Student: How does an antibody hold a site where a charged arginine and polar glutamines lie among greasy side chains? Our target is the phosphocarrier protein HPr from Bacillota.

Target sequence: MTQRTVTIKTSLDARQAAYFVQTASKFNSEIQVSVEDKKINAKSIMGTIALNMKEGQTATIFADGADEALAVEELAAVLC

Starting antibody Fv: VH: EVQLVESGGGLVQPGGSLRLSCAASGFSVSNYQMHWVRQAPGKGLEWVAEFDPNDGKTYYADSVKGRFTISADTSKNTAYLQMNSLRAEDTAVYYCARDNLGYGGLGILIGFDYWGQGTLVTVSS VL: DIQMTQSPSSLSASVGDRVTITCRASQSVKTVLAWYQQKPGKAPKLLIYSASTLQSGVPSRFSGSRSGTDFTLTISSLQPEDFATYYCQQQLFVPLTFGQGTKVEIK

Tutor: It must offset the cost of stripping water from polar groups while covering the nonpolar ones. Numbering runs sequentially along each chain. Initially, heavy-chain Glu50 and Asp99 form salt bridges with the target's Arg15, while heavy-chain Leu109 and light-chain Lys30, Val32 and Leu92 lie against its Tyr19. All structures and outcomes here are computed predictions, not measurements.

Student: What happens with heavy-chain Tyr103Leu plus light-chain Ser50His and Phe93Gln?

Tutor: The combination is predicted to be harmful. The original residues only graze the target, at Met46, Gln22 and Arg15/Gln16 respectively, yet the mutant has no reliable binding pose. Such light contacts don't explain the loss.

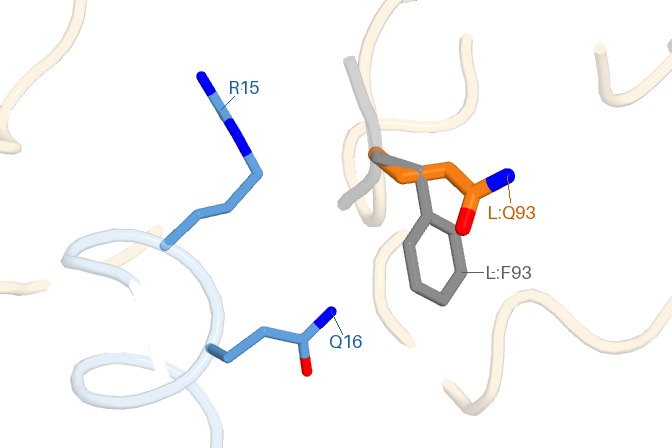
Light-chain Phe93Gln near target Arg15 and Gln16, with old side chains gray, new ones orange and target residues blue. These views use one predicted model apiece and draw its polar contacts as dashes; the text follows the consensus of the predictions, so the two can differ.

Student: And heavy-chain Tyr103Asp and Leu109Gly with light-chain Lys30Gln?

Tutor: These are expected to hurt. In the parent, our best design so far, Leu109 covers target Ala18 and Tyr19, and Lys30 also meets Tyr19. The mutant's placement is uncertain, but glycine plausibly leaves that nonpolar patch bare.

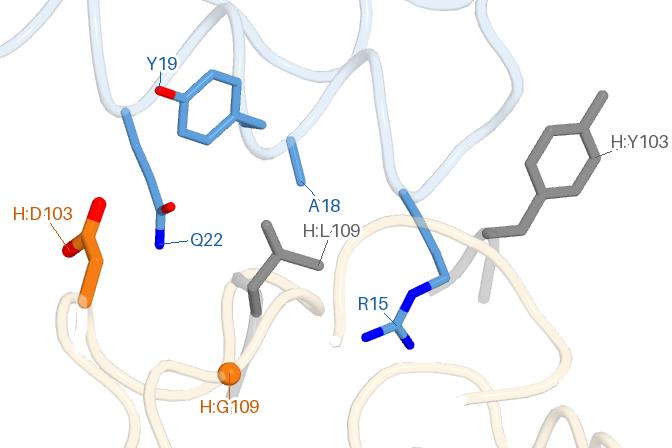
Heavy-chain Leu109Gly and Tyr103Asp with target Arg15, Ala18, Tyr19 and Gln22.

Student: What about heavy-chain Gln33Asp with light-chain Val32Trp?

Tutor: The pair is computed to be unfavorable, with no dependable pose. Gln33 hydrogen-bonds to target Arg15, and Val32 rests against target Tyr19. Aspartate may be too short, or tryptophan too bulky.

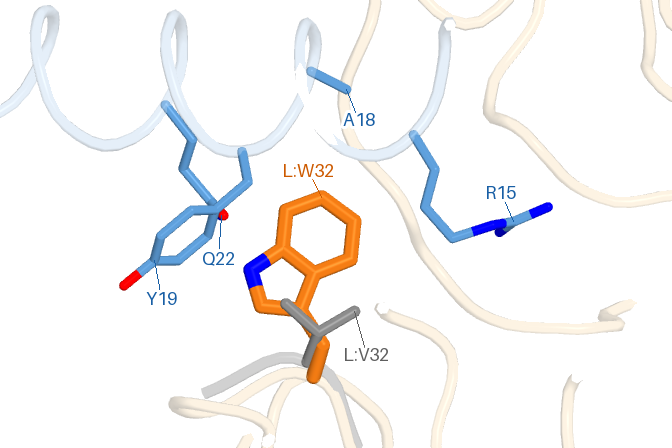
Light-chain Val32Trp with target Arg15, Ala18, Tyr19 and Gln22.

Student: Light-chain Val94Leu alone?

Tutor: It is predicted to be neutral. Either side chain just brushes target Arg15. Heavy-chain Tyr103 gains contact with target Ile49, but the parent stays.

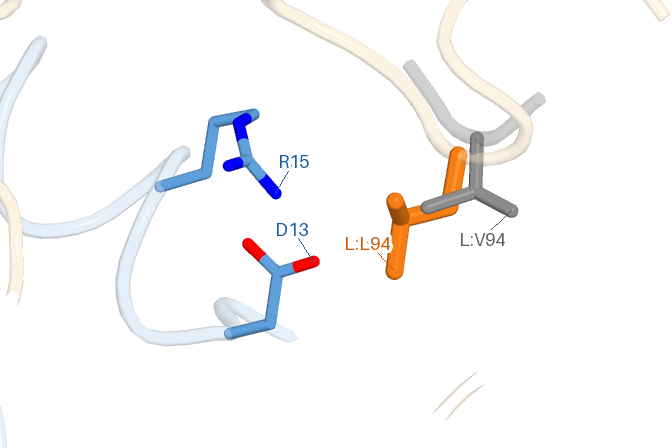
Light-chain Val94Leu beside target Asp13 and Arg15.

Student: How do heavy-chain Leu101Ser and light-chain Ser50Arg fare?

Tutor: They are predicted to be deleterious, leaving the pose unresolved. Leu101 lies against target Arg15, and serine would offer less cover. Arginine also adds bulk and charge where Ser50 skims target Gln22, so either could be responsible.

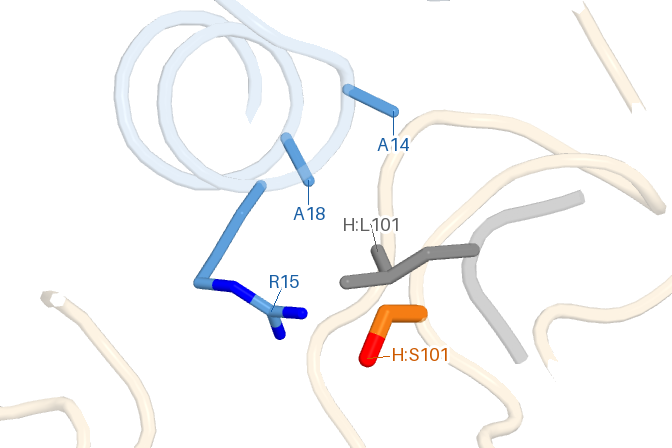
Heavy-chain Leu101Ser, overlaid on the parent's pose, with target Ala14, Arg15 and Ala18.

Student: Suppose we combine heavy-chain Tyr103Val and Leu109Asn with light-chain Leu92Arg?

Tutor: That is expected to hurt, and no clear pose emerges. Both leucines contact target Tyr19, and Leu92 also makes a backbone hydrogen bond to target Gln16. Polar replacements probably suit the aromatic ring less well.

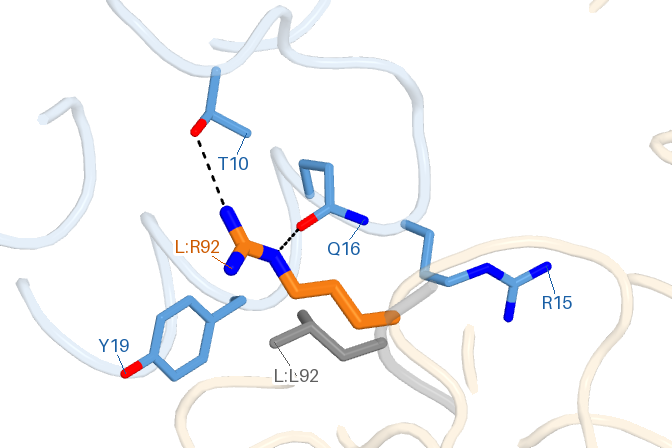
Light-chain Leu92Arg with target Thr10, Arg15, Gln16 and Tyr19.

Student: What does light-chain Leu96Phe do?

Tutor: This single mutation is predicted to be harmful. Leu96 sits against target Arg15, whereas the mutant cannot be placed reliably. Phenylalanine keeps the hydrophobicity, so I suspect its larger, rigid ring fits poorly.

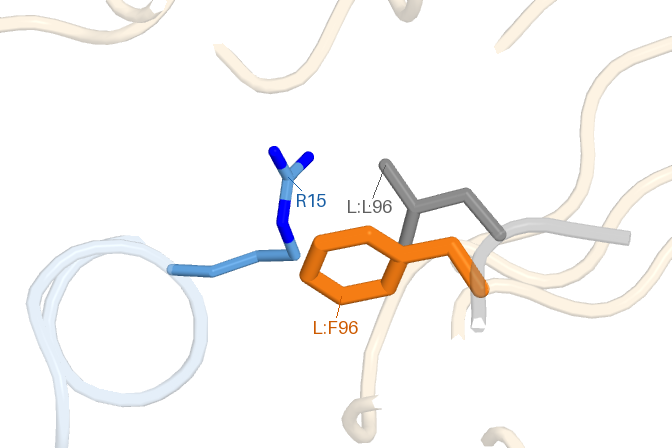
Light-chain Leu96Phe beside target Arg15.

Student: And heavy-chain Leu101Ile and Leu106Phe with light-chain Leu92Val?

Tutor: The set is computed to be unfavorable, again without a trustworthy pose. Leu106 has no stable target contact, but Leu101 meets target Arg15 and Leu92 meets target Tyr19. Branching nearer the backbone may spoil their fit.

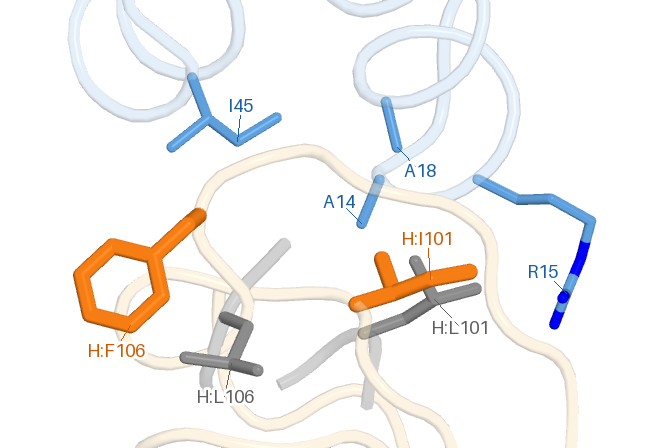
Heavy-chain Leu101Ile and Leu106Phe with target Ala14, Arg15, Ala18 and Ile45.

Student: What about light-chain Gln91Tyr together with Val94Leu?

Tutor: The pair is predicted to be beneficial and becomes the parent. Position 91 trades a backbone hydrogen bond to target Arg15 for a glancing contact, and Leu94 brushes target Asp13 and Arg15. Since Val94Leu alone is neutral, tyrosine seems to matter, by itself or with leucine, though these contacts don't show why.

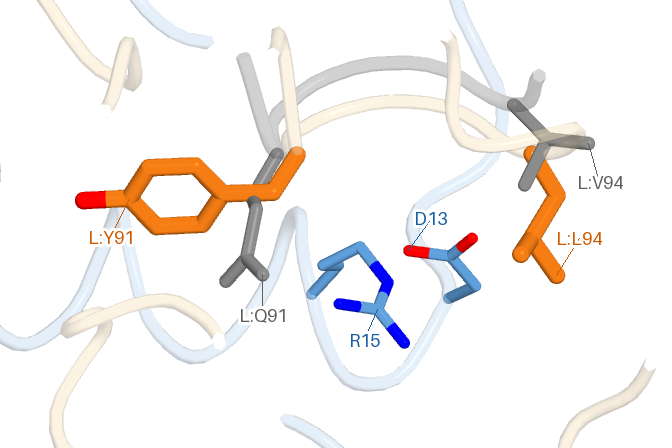
Light-chain Gln91Tyr and Val94Leu with target Asp13 and Arg15.

Student: Now heavy-chain Tyr103Ile with light-chain Tyr91Phe and Phe93Trp?

Tutor: They are expected to hurt. Phe91 makes a backbone hydrogen bond to target Arg15, and Trp93 keeps contact with target Gln16 while reaching Thr10. However, Ile103 loses tyrosine's light touch on target Met46 and Ile49, which may outweigh those additions.

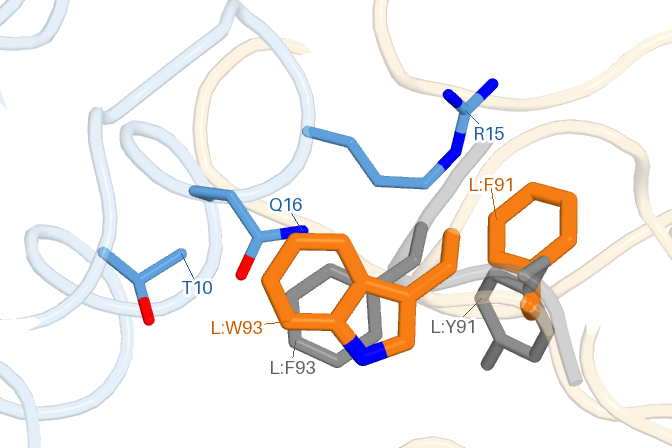
Light-chain Phe93Trp and Tyr91Phe with target Thr10, Arg15 and Gln16.

Student: Heavy-chain Glu50Arg and Ile108Asn with light-chain Leu92Gly?

Tutor: This mutant is predicted to be severely deleterious and has no credible pose. Glu50's salt bridge to target Arg15 would give way to likely repulsion. Glycine also removes the side chain contacting target Gln16 and Tyr19, while Ile108 only skims target Gln22.

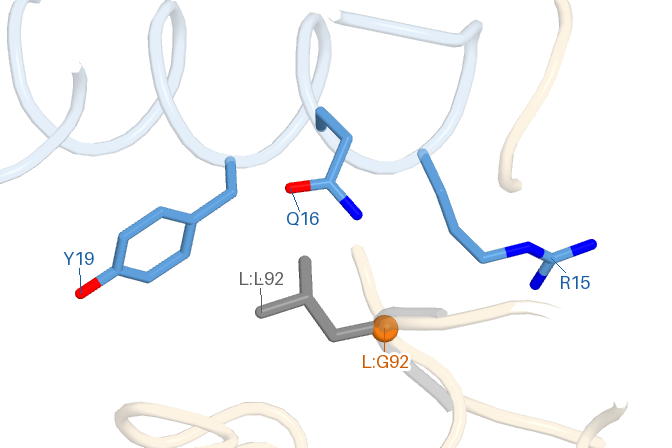
Light-chain Leu92Gly, overlaid on the parent's pose, with target Arg15, Gln16 and Tyr19.

Student: What of heavy-chain Ser28Thr and Gly104Asp with light-chain Phe93Asn?

Tutor: Together they are predicted to be helpful, and all carry forward. Neither heavy-chain position contacts the target steadily, before or after. Asn93 grazes target Arg15 and Gln16, where phenylalanine pressed against Gln16. Light-chain Leu92 loses its hydrogen bond to Gln16, but heavy-chain Leu101 gains target Ala14 and Ala18. The loops may settle better, though no single mutation can take credit.

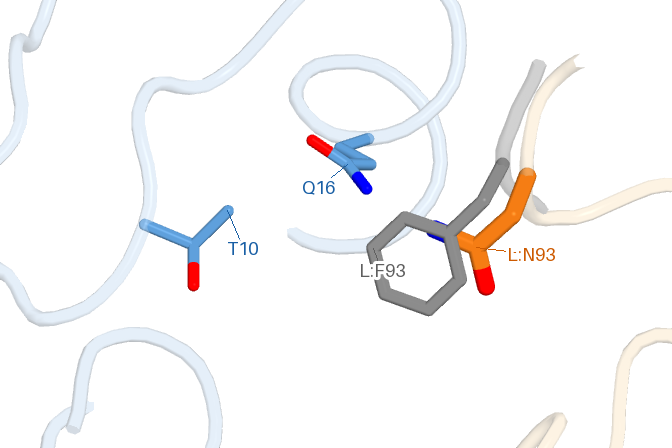
Light-chain Phe93Asn with target Thr10 and Gln16.

Student: Then light-chain Tyr91Trp and Asn93Glu?

Tutor: These are computed to be strongly unfavorable, and the pose becomes uncertain. In this parent, Tyr91's backbone hydrogen-bonds to target Arg15, with Asn93 close by. Tryptophan might crowd that spot, or glutamate might bring a poorly accommodated charge.

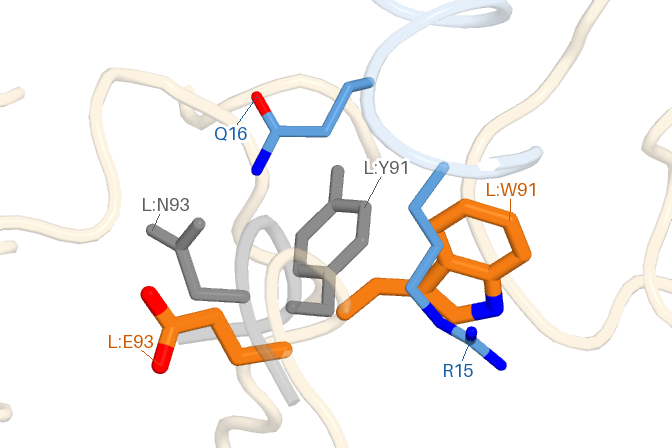
Light-chain Tyr91Trp and Asn93Glu with target Arg15 and Gln16.

Student: How about heavy-chain Asp52Arg, Asn54Ser and Asp99Ser?

Tutor: They are expected to hurt badly, with no convincing pose. Asp52 grazes target Ala14, and Asn54 grazes target Met46 and Ile49. Serine cannot keep Asp99's salt bridge to target Arg15, and the new arginine adds positive charge nearby, but these effects can't be separated.

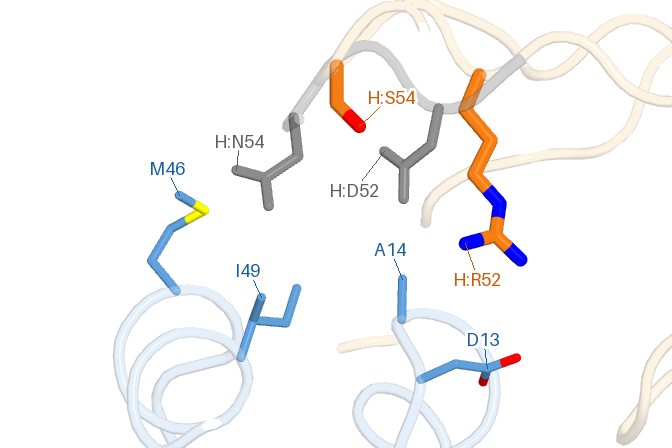
Heavy-chain Asp52Arg and Asn54Ser with target Asp13, Ala14, Met46 and Ile49.

Student: And heavy-chain Asp52Ala and Asn54Ile with light-chain Leu96Asp?

Tutor: The mutant is predicted to be very harmful. Ala52 loses touch with the target, although Ile54 nestles against target Met46 and Ile49, and Asp96 forms a salt bridge with target Arg15. Meanwhile, heavy-chain Gln33 and Asp99 lose their bonds to Arg15, and heavy-chain Tyr103 leaves target Ile45. The new salt bridge seems to displace existing interactions.

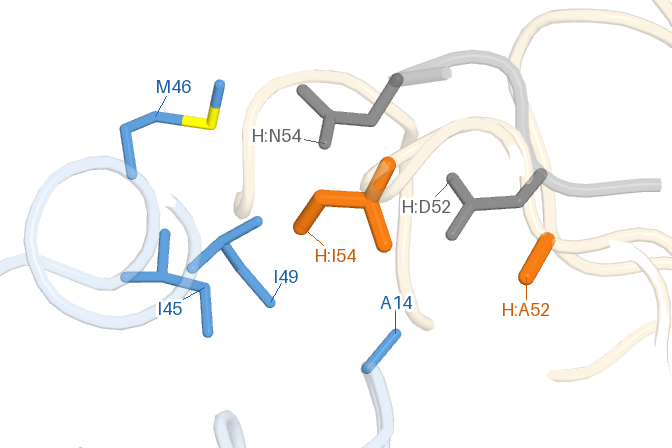
Heavy-chain Asn54Ile and Asp52Ala with target Ala14, Ile45, Met46 and Ile49.

Student: What does heavy-chain Asp99Leu do?

Tutor: It is predicted to be beneficial, and we keep it. A salt bridge to target Arg15 becomes a packing contact. Light-chain Leu94 closes against Arg15, and light-chain Leu92 takes over the backbone hydrogen bond from Tyr91 while losing target Tyr19. With heavy-chain Glu50 still pairing the charge, covering the arginine may be worth more than burying a second carboxylate.

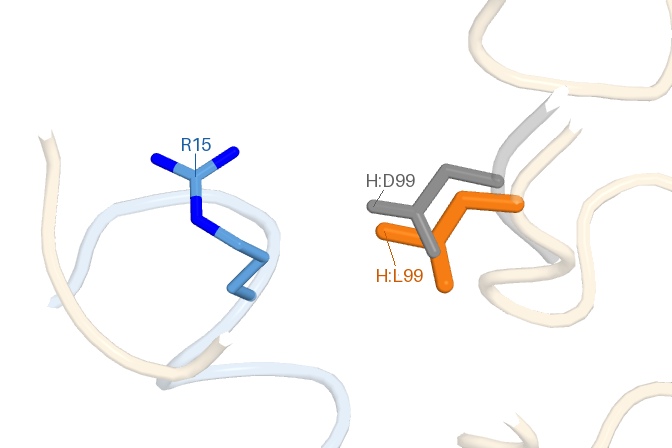
Heavy-chain Asp99Leu beside target Arg15.

Student: Which design is best overall?

Tutor: That last mutant, predicted to be far better than the start, with a confidently modelled interface. It carries heavy-chain Ser28Thr, Asp99Leu and Gly104Asp, and light-chain Gln91Tyr, Phe93Asn and Val94Leu.

Final sequence: VH: EVQLVESGGGLVQPGGSLRLSCAASGFTVSNYQMHWVRQAPGKGLEWVAEFDPNDGKTYYADSVKGRFTISADTSKNTAYLQMNSLRAEDTAVYYCARLNLGYDGLGILIGFDYWGQGTLVTVSS VL: DIQMTQSPSSLSASVGDRVTITCRASQSVKTVLAWYQQKPGKAPKLLIYSASTLQSGVPSRFSGSRSGTDFTLTISSLQPEDFATYYCQQYLNLPLTFGQGTKVEIK

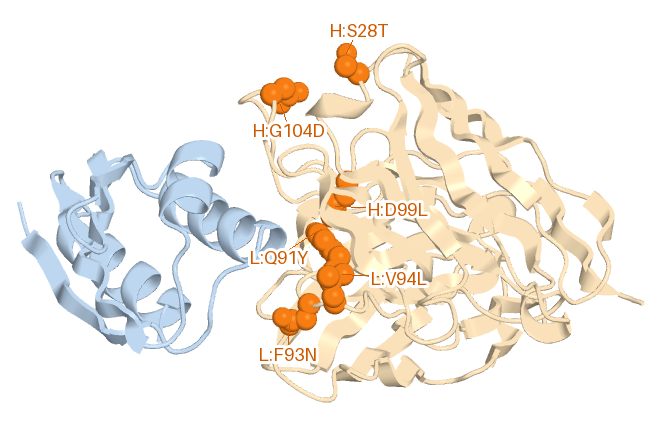
The final complex, with the target pale blue, the antibody pale orange and side chains differing from the start as orange spheres.

Student: So what does this target want?

Tutor: The predictions favor enclosing its Arg15 with one acidic partner, heavy-chain Glu50, a backbone hydrogen bond from light-chain Leu92, and leucines at heavy-chain 99 and 101 and light-chain 94. They also favor tyrosine at light-chain 91.

The target's Ala18 and Tyr19 suit nonpolar cover from heavy-chain Leu109, joined at Tyr19 by light-chain Val32 and Lys30. Its Ile45, Met46 and Ile49 accommodate the large ring of heavy-chain Tyr103. Small polar residues, light-chain Asn93 and Ser50, hydrogen-bond to its Gln16 and Gln22.

The clearest thing to avoid is phenylalanine at light-chain 96. With less certainty, since those mutations come in groups, the predictions also disfavor adding charges around the target's Arg15, shrinking the contacting leucines, or replacing heavy-chain Tyr103.